Shaping a nanobody for a UPF0033 domain protein

A glutamate on a strand of the target sits at the heart of this site, where the starting nanobody meets both its side chain and its backbone. The target is a UPF0033 domain-containing protein from Nitrosomonadales, or possibly one domain of it. All structures and outcomes here are computed predictions rather than measurements, and real binding may differ.

The target sequence is: MINFDAEVDAIGLKCPMPMLKCKKGLNQLERKGVLKIMTTDKDAKKDFDFFCKQTGHKILSIEDHESVTTFFIEKA

The starting nanobody, numbered sequentially rather than by an antibody scheme, is: EVQLVESGGGLVQPGGSLRLSCAASGFTISEYVMSWVRQAPGKGLEWIGRIFRSGYPSYNPSLKSLVTISRDNSKNTLYLQMNSLRAEDTATYYCAKNRGDVVIPGSFSGMDYWGQGTTVTVSS

Predicted starting complex, target first:
Amino acid sequence: MINFDAEVDAIGLKCPMPMLKCKKGLNQLERKGVLKIMTTDKDAKKDFDFFCKQTGHKILSIEDHESVTTFFIEKA
Amino acid sequence: EVQLVESGGGLVQPGGSLRLSCAASGFTISEYVMSWVRQAPGKGLEWIGRIFRSGYPSYNPSLKSLVTISRDNSKNTLYLQMNSLRAEDTATYYCAKNRGDVVIPGSFSGMDYWGQGTTVTVSS
Repeated sequence: MINFDAEVDAIGLKCPMPMLKCKKGLNQLERKGVLKIMTTDKDAKKDFDFFCKQTGHKILSIEDHESVTTFFIEKA
Repeated sequence: EVQLVESGGGLVQPGGSLRLSCAASGFTISEYVMSWVRQAPGKGLEWIGRIFRSGYPSYNPSLKSLVTISRDNSKNTLYLQMNSLRAEDTATYYCAKNRGDVVIPGSFSGMDYWGQGTTVTVSS
């Protein structure tokens, strides 16, 4: 079980909404804070990978359960 | 006027099940994150879980196997199903409306409207 400091729902949303929700969630956090975000967009992993590389944020874990993919992202 | 009214509490034996209801008025529950919170006698608030606008539930890990949150949008009503109840589950149960889309676990300041609560007593 990965601890997290904020949780955001992006289920059913398509580009660019999952990214906007991710940024909104991370903006609530201090450095090293962890965001949990749930998605169903098949492009979300690629988009979050690119975003994290550009910003220095880290994807700590990716969990798949049925059609929902959950990302745990640590704020740089 | 925003109102939340919990019902369905009462006395139940250990191992029993109970479904709580939260009837909402003055807003549409499917447009907000809705939460269940409880308070055992002499204890602080403990969040139980939430249901997001998408219908996706998220639970307190310590309670995840015992509870299910659902809603009926046509009745504007939130539900909490509790199974395998134990004496330690004796508490007043509240439903609450979250102000925003970002949920901070363990924080109650994001909940702007609360019901009056319904009391569950688990006792043989």

That glutamate is the target's Glu7. The nanobody's CDR2 loop covers it and the target's Asp9, Ile11 and Met38. CDR3 runs along the same strand and reaches a target helix bearing Lys21 and Lys24. Each variant swaps nanobody residues in the reference, the best design so far.

Suppose we change proline 105 to valine in CDR3. Would that be an upgrade for binding? Yes, a large predicted upgrade. Like proline, Val105 rests against the target's Phe4 and Asp5, but it adds a backbone-to-backbone hydrogen bond with Asp5. Proline has no amide hydrogen to donate, which probably explains the difference. Although the nanobody's Ile104 loses its packing against target Ala6, this variant becomes the reference.

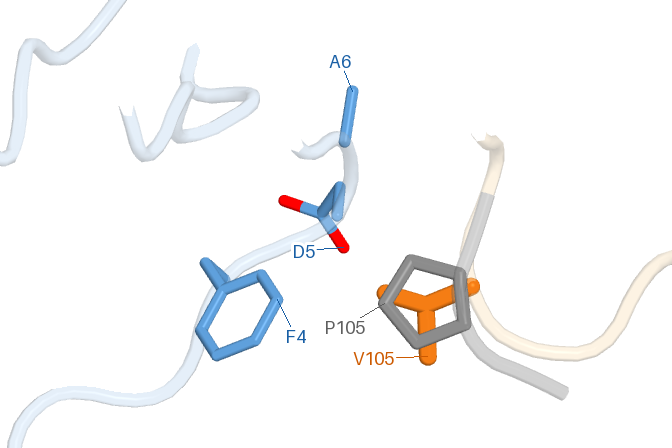
Proline 105 to valine, with the old side chain gray, the new one orange, and target Phe4, Asp5 and Ala6 blue. In every panel, a dashed line is a polar contact in that particular model; the text counts only contacts that most of the models share.

Does changing phenylalanine 52 to histidine, aspartate 101 to valine and valine 103 to arginine make a weaker binder? Yes, it is predicted to be far weaker. In the reference, Phe52 lies over the target's Glu7, Asp9 and Met38, Asp101 forms salt bridges with the helix lysines, and Val103 pairs with the Glu7 backbone. The variant cannot be placed reliably. Lost packing and charge pairing are plausible causes, but no swap is isolated.

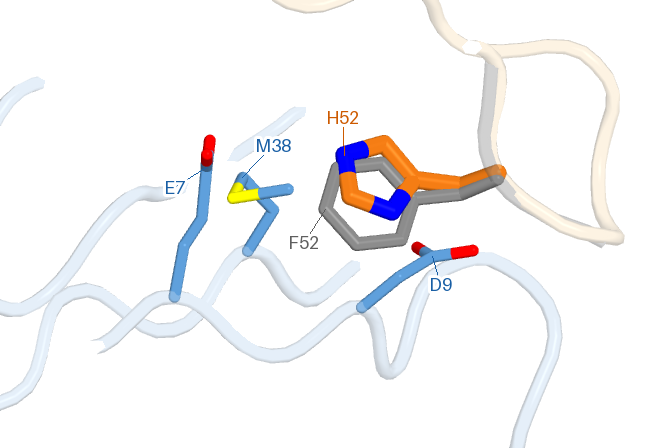
Phenylalanine 52 to histidine, overlaid on the earlier pose beside target Glu7, Asp9 and Met38.

Would aspartate 101 to glutamate, valine 103 to isoleucine and serine 107 to asparagine, all in CDR3, be a gain or a loss? A predicted gain, and all three carry forward. The longer Glu101 keeps the salt bridges to the target's Lys21 and Lys24 and now also nestles against them. Ile103 preserves the backbone bond to target Glu7, while position 107 makes no lasting contact either way. The credit belongs to the set.

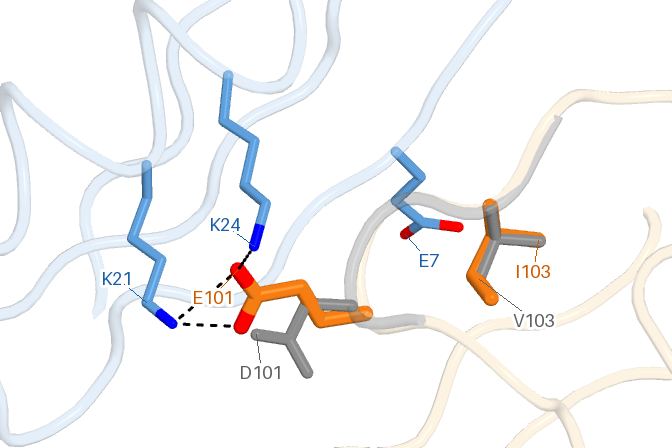
Aspartate 101 to glutamate and valine 103 to isoleucine, with target Glu7, Lys21 and Lys24.

How should arginine 99 to lysine rank against the reference? Level with it in predicted binding, so the reference stays. This CDR3 swap preserves the positive charge, and neither side chain steadily engages the target.

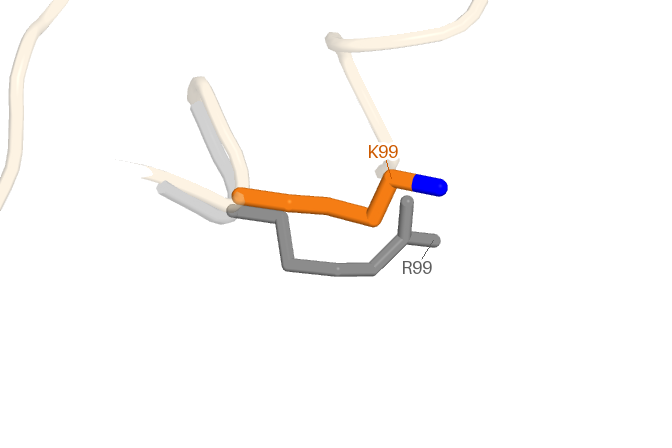
Arginine 99 to lysine, with no target residue near enough to draw.

Suppose the swap is serine 54 to arginine in CDR2. Is that an upgrade? No, a large computed downgrade. Ser54 hydrogen-bonds to the target's Asp9 through both backbone and side chain, and sits against Ile11. Arg54 instead forms a salt bridge with Asp9, bonds to the backbones of Asp9 and Ile11, and reaches target Leu13. The charges match, but the close fit of a small serine seems to be worth more.

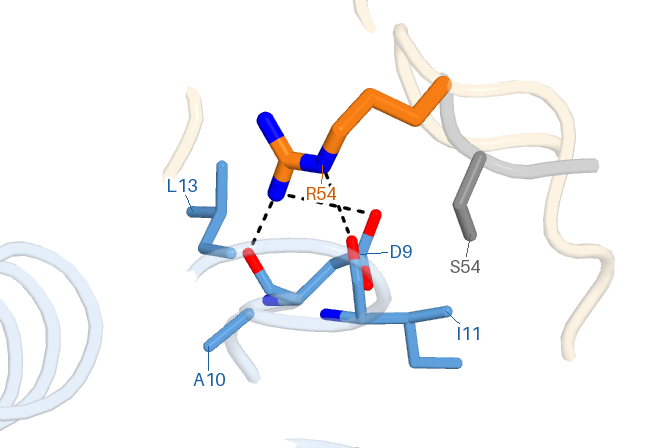
Serine 54 to arginine, with target Asp9, Ala10, Ile11 and Leu13.

Do arginine 53 to aspartate, valine 102 to asparagine and isoleucine 103 to methionine weaken binding? Yes, greatly, in the prediction. Arg53 sits near a like charge, the target's Lys21, but Asp53 meets another in target Asp9. Val102 fits against the target's Val8, Lys24, Gly25 and Gln28, whereas polar Asn102 leaves that patch for a backbone bond with Asp9.

The pose shifts. Met103 takes over much of the patch, and Ile104 inherits its backbone pairing with target Glu7. The nanobody's Trp47 and Ser58 gain contacts with target Phe4 and Lys36, respectively, but Glu101 loses its Lys21 salt bridge and its packing against the lysines. CDR3 appears to have slipped along the strand into a poorer arrangement.

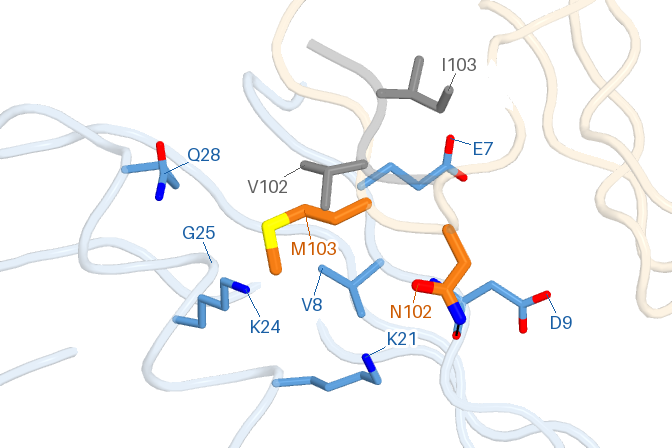
Valine 102 to asparagine and isoleucine 103 to methionine, with the old binder overlaid on the new pose near target Glu7, Val8, Asp9 and Lys24.

Would phenylalanine 52 to valine, serine 54 to arginine and isoleucine 104 to leucine bring a gain or a loss? A large predicted loss, with no dependable placement on the target. The swaps remove the ring over target Met38 and the serine that bonds to Asp9, while Ile104 only grazes the target to begin with. Arg54 is costly alone, so this says little about its companions.

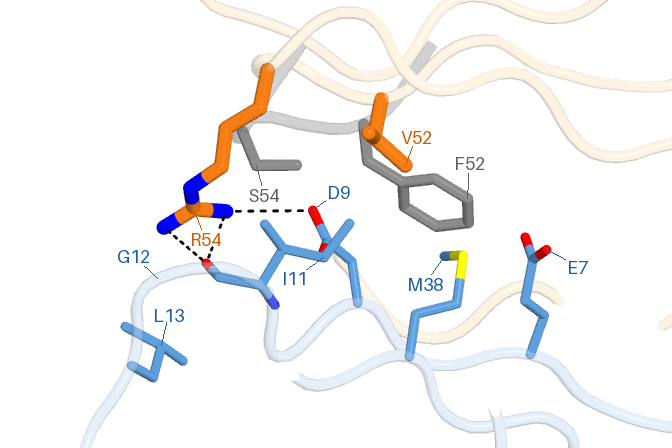
Phenylalanine 52 to valine and serine 54 to arginine, near target Glu7, Asp9, Ile11 and Met38.

Where does a variant with phenylalanine 52 to glutamate, tyrosine 56 to phenylalanine and glutamate 101 to histidine rank? Far below the reference in modelled binding. Its position is too uncertain to read contacts from. In the old arrangement, Glu52 would put an acid beside the target's acidic Glu7 and Asp9, and His101 would withdraw the lysines' negative partner. Either could hurt, and the effect of losing the Tyr56 hydroxyl cannot be separated out.

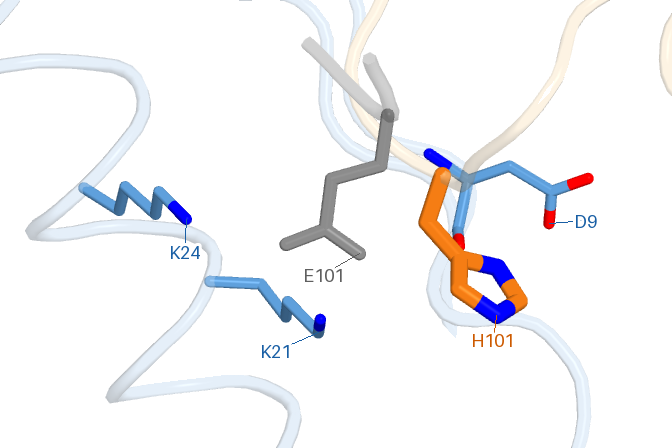
Glutamate 101 to histidine, with target Asp9, Lys21 and Lys24.

Suppose we combine serine 58 to asparagine, isoleucine 103 to valine and valine 105 to histidine. Would binding improve? No, a steep downgrade is expected. Asn58 and Val103 keep their predecessors' hydrogen bonds to the target's Glu7. His105 still lies against target Phe4 and Asp5, with its backbone bond intact. The contacts do not explain this result.

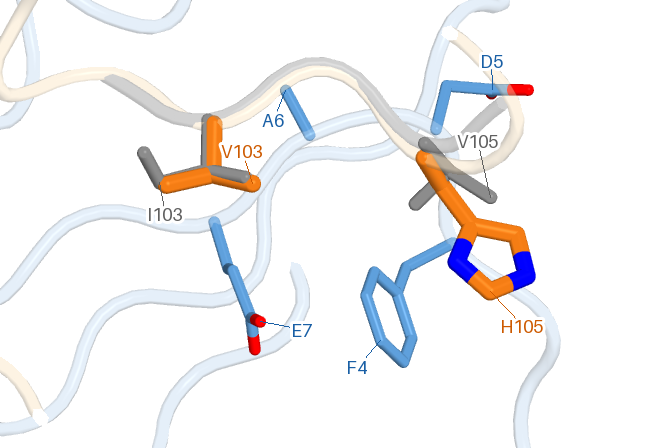
Valine 105 to histidine and isoleucine 103 to valine, along target Phe4, Asp5, Ala6 and Glu7.

Does the nanobody bind more weakly with tyrosine 56 to serine, glutamate 101 to aspartate and serine 109 to aspartate? Yes, far more weakly, as modelled. Tyr56 covers the target's Ile11, Met38 and Val68, while little Ser56 only brushes Ile11 and Met38. Asp101 keeps a salt bridge to target Lys21 but lets go of Lys24, and position 109 has no steady contact before or after. Uncovering the hydrophobic patch is a likely contributor, though it is not tested alone.

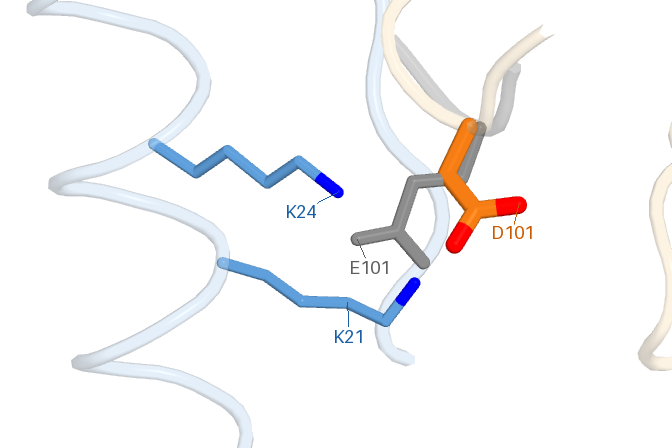
Glutamate 101 to aspartate, with target Lys21 and Lys24.

Is it a gain or a loss to change phenylalanine 52 to asparagine, serine 54 to histidine and tyrosine 56 to valine? A heavy predicted loss, and no trustworthy complex emerges. CDR2 gives up the aromatic rings around the target's Met38 and puts a bulkier residue where serine meets Asp9. Together these probably spoil the loop's fit.

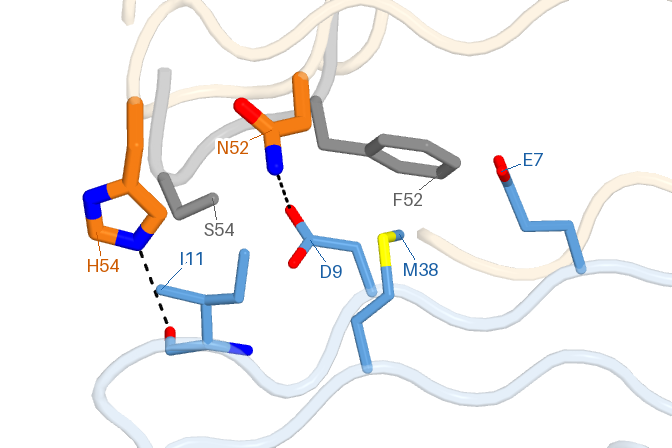
Phenylalanine 52 to asparagine and serine 54 to histidine, with target Glu7, Asp9, Ile11 and Met38.

How do threonine 28 to glutamate, proline 57 to leucine and isoleucine 103 to valine rank together? Above the reference in predicted binding, so this variant replaces it. Nanobody positions 28 in CDR1 and 57 in CDR2 have no stable target contact in either form, and Val103 keeps the backbone pairing with target Glu7. Tyr56 loses touch with target Val68, as does Pro61 with target Met1. Replacing a rigid proline might let CDR2 settle differently, but the contacts offer no clear explanation.

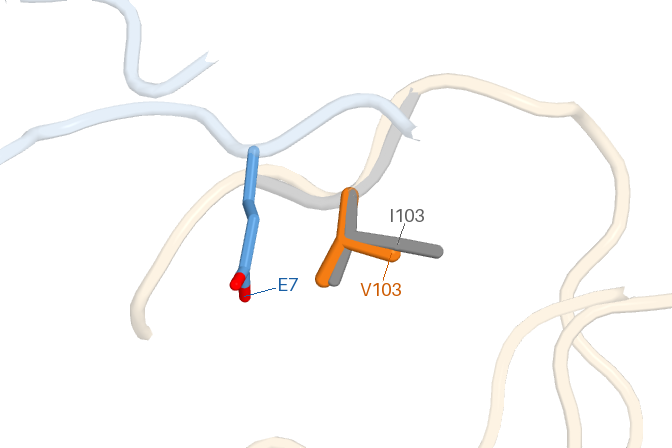
Isoleucine 103 to valine, beside target Glu7.

Suppose glutamate 101 to aspartate is the only swap. Is that an upgrade? No, the prediction is more of a wash, and Glu101 stays. Both acids form salt bridges with the target's Lys21 and Lys24. Close packing moves from Lys21 to Lys24, and Phe52 loses a contact with target Val8. Charge appears to matter more here than length.

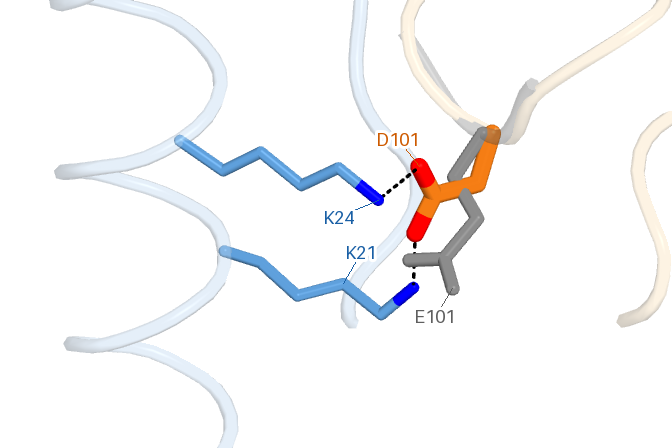
Glutamate 101 to aspartate, beside target Lys21 and Lys24.

Do valine 33 to isoleucine, asparagine 98 to histidine and arginine 99 to lysine make a weaker binder? No, a stronger one by prediction, and it becomes the reference. None of these CDR1 and CDR3 positions steadily touches the target before or after, and Phe52 loses its contact with target Val8, so the contacts leave the gain unexplained. Lys99 alone is neutral in an earlier reference, which points toward the other swaps or the combination.

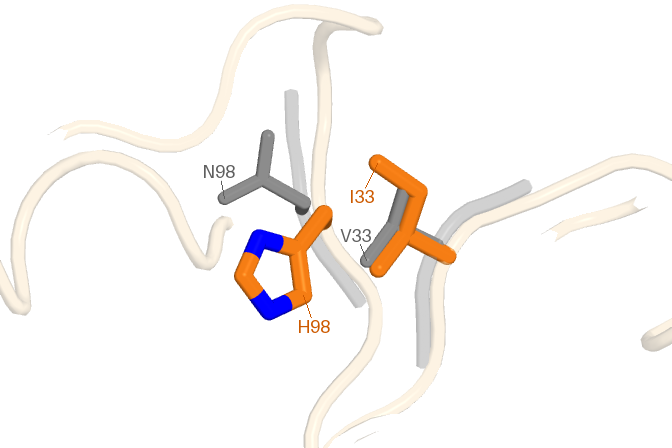
Valine 33 to isoleucine and asparagine 98 to histidine, with no target residue close enough to show.

Would arginine 53 to tyrosine, serine 54 to tyrosine and valine 102 to asparagine be a gain or a loss? A large computed loss, with the binding position left unresolved. Arg53 only skims the target's Asp9, but Ser54 bonds to it, and Val102 sits between the target's strand and helix. Bulk at 54 and polarity at 102 are reasonable suspects, as both occur in other poorly ranked variants.

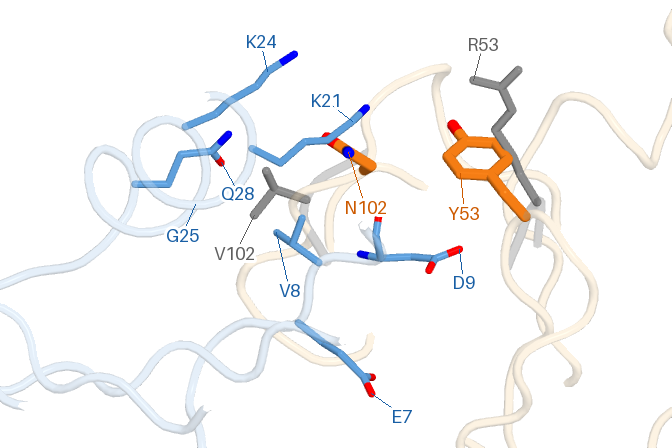
Valine 102 to asparagine and arginine 53 to tyrosine, overlaid on the earlier pose near target Val8, Asp9, Lys21, Lys24 and Gln28.

Where should serine 58 to arginine in CDR2 rank? Far below the reference in expected binding. The serine's hydrogen bond to the target's Glu7 becomes a salt bridge, but Arg58 also approaches the target's positive Lys36, and the nanobody's Arg53 ends up near target Lys21. Repulsion and added bulk may outweigh the new charge pair.

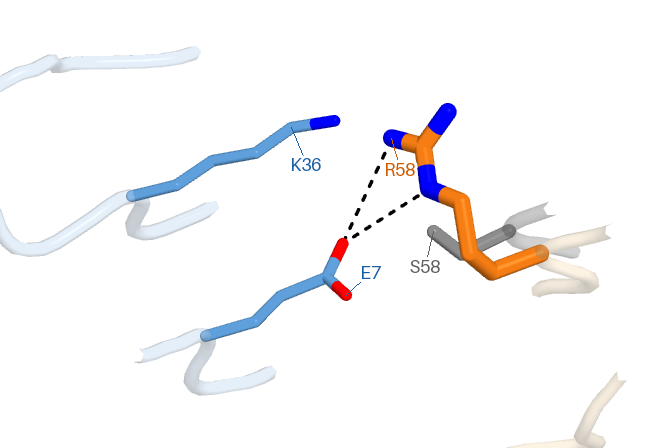
Serine 58 to arginine, with target Glu7 and Lys36.

The best design overall is the variant that brings in Ile33, His98 and Lys99. It also carries Glu28, Leu57, Glu101, Val105 and Asn107, with position 103 back at valine. Its interface is modelled with confidence, and it is predicted to bind far better than the start.

Its sequence is: EVQLVESGGGLVQPGGSLRLSCAASGFEISEYIMSWVRQAPGKGLEWIGRIFRSGYLSYNPSLKSLVTISRDNSKNTLYLQMNSLRAEDTATYYCAKHKGEVVIVGNFSGMDYWGQGTTVTVSS

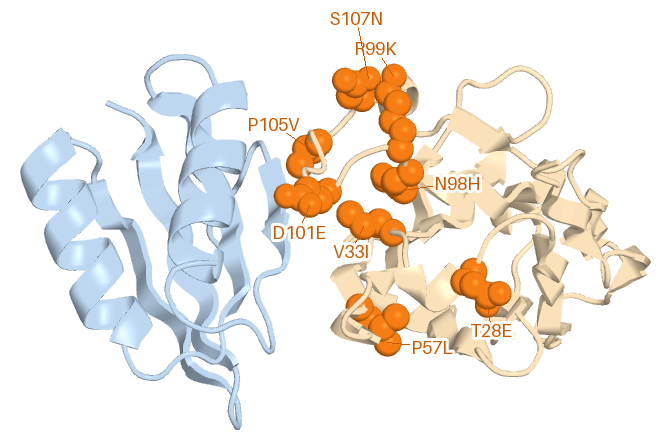
The whole final complex, with the target pale blue, the nanobody pale orange and side chains that differ from the start as orange spheres.

What does this target want from a binder? The predictions favor a CDR3 that pairs backbone to backbone with the target, through Val103 at Glu7 and Val105 at Asp5. Valine in place of proline at 105 is the only gain traced to a single swap. They also favor either acid at 101 for the target's Lys21 and Lys24, and a compact hydrophobic residue at 102 between strand and helix.

In CDR2, the favored arrangement has aromatic rings at 52 and 56 around the target's Met38, and small serines at 54 and 58 bonding to target Asp9 and Glu7. In the final model, Arg50 also forms a salt bridge with Glu7, and Tyr56 hydrogen-bonds to target Lys36. The predictions argue against arginine at 54 or 58, however inviting the nearby acids look. Less directly, since those swaps come in groups, they also argue against stripping the aromatic rings, removing the charge at 101 or making 102 polar.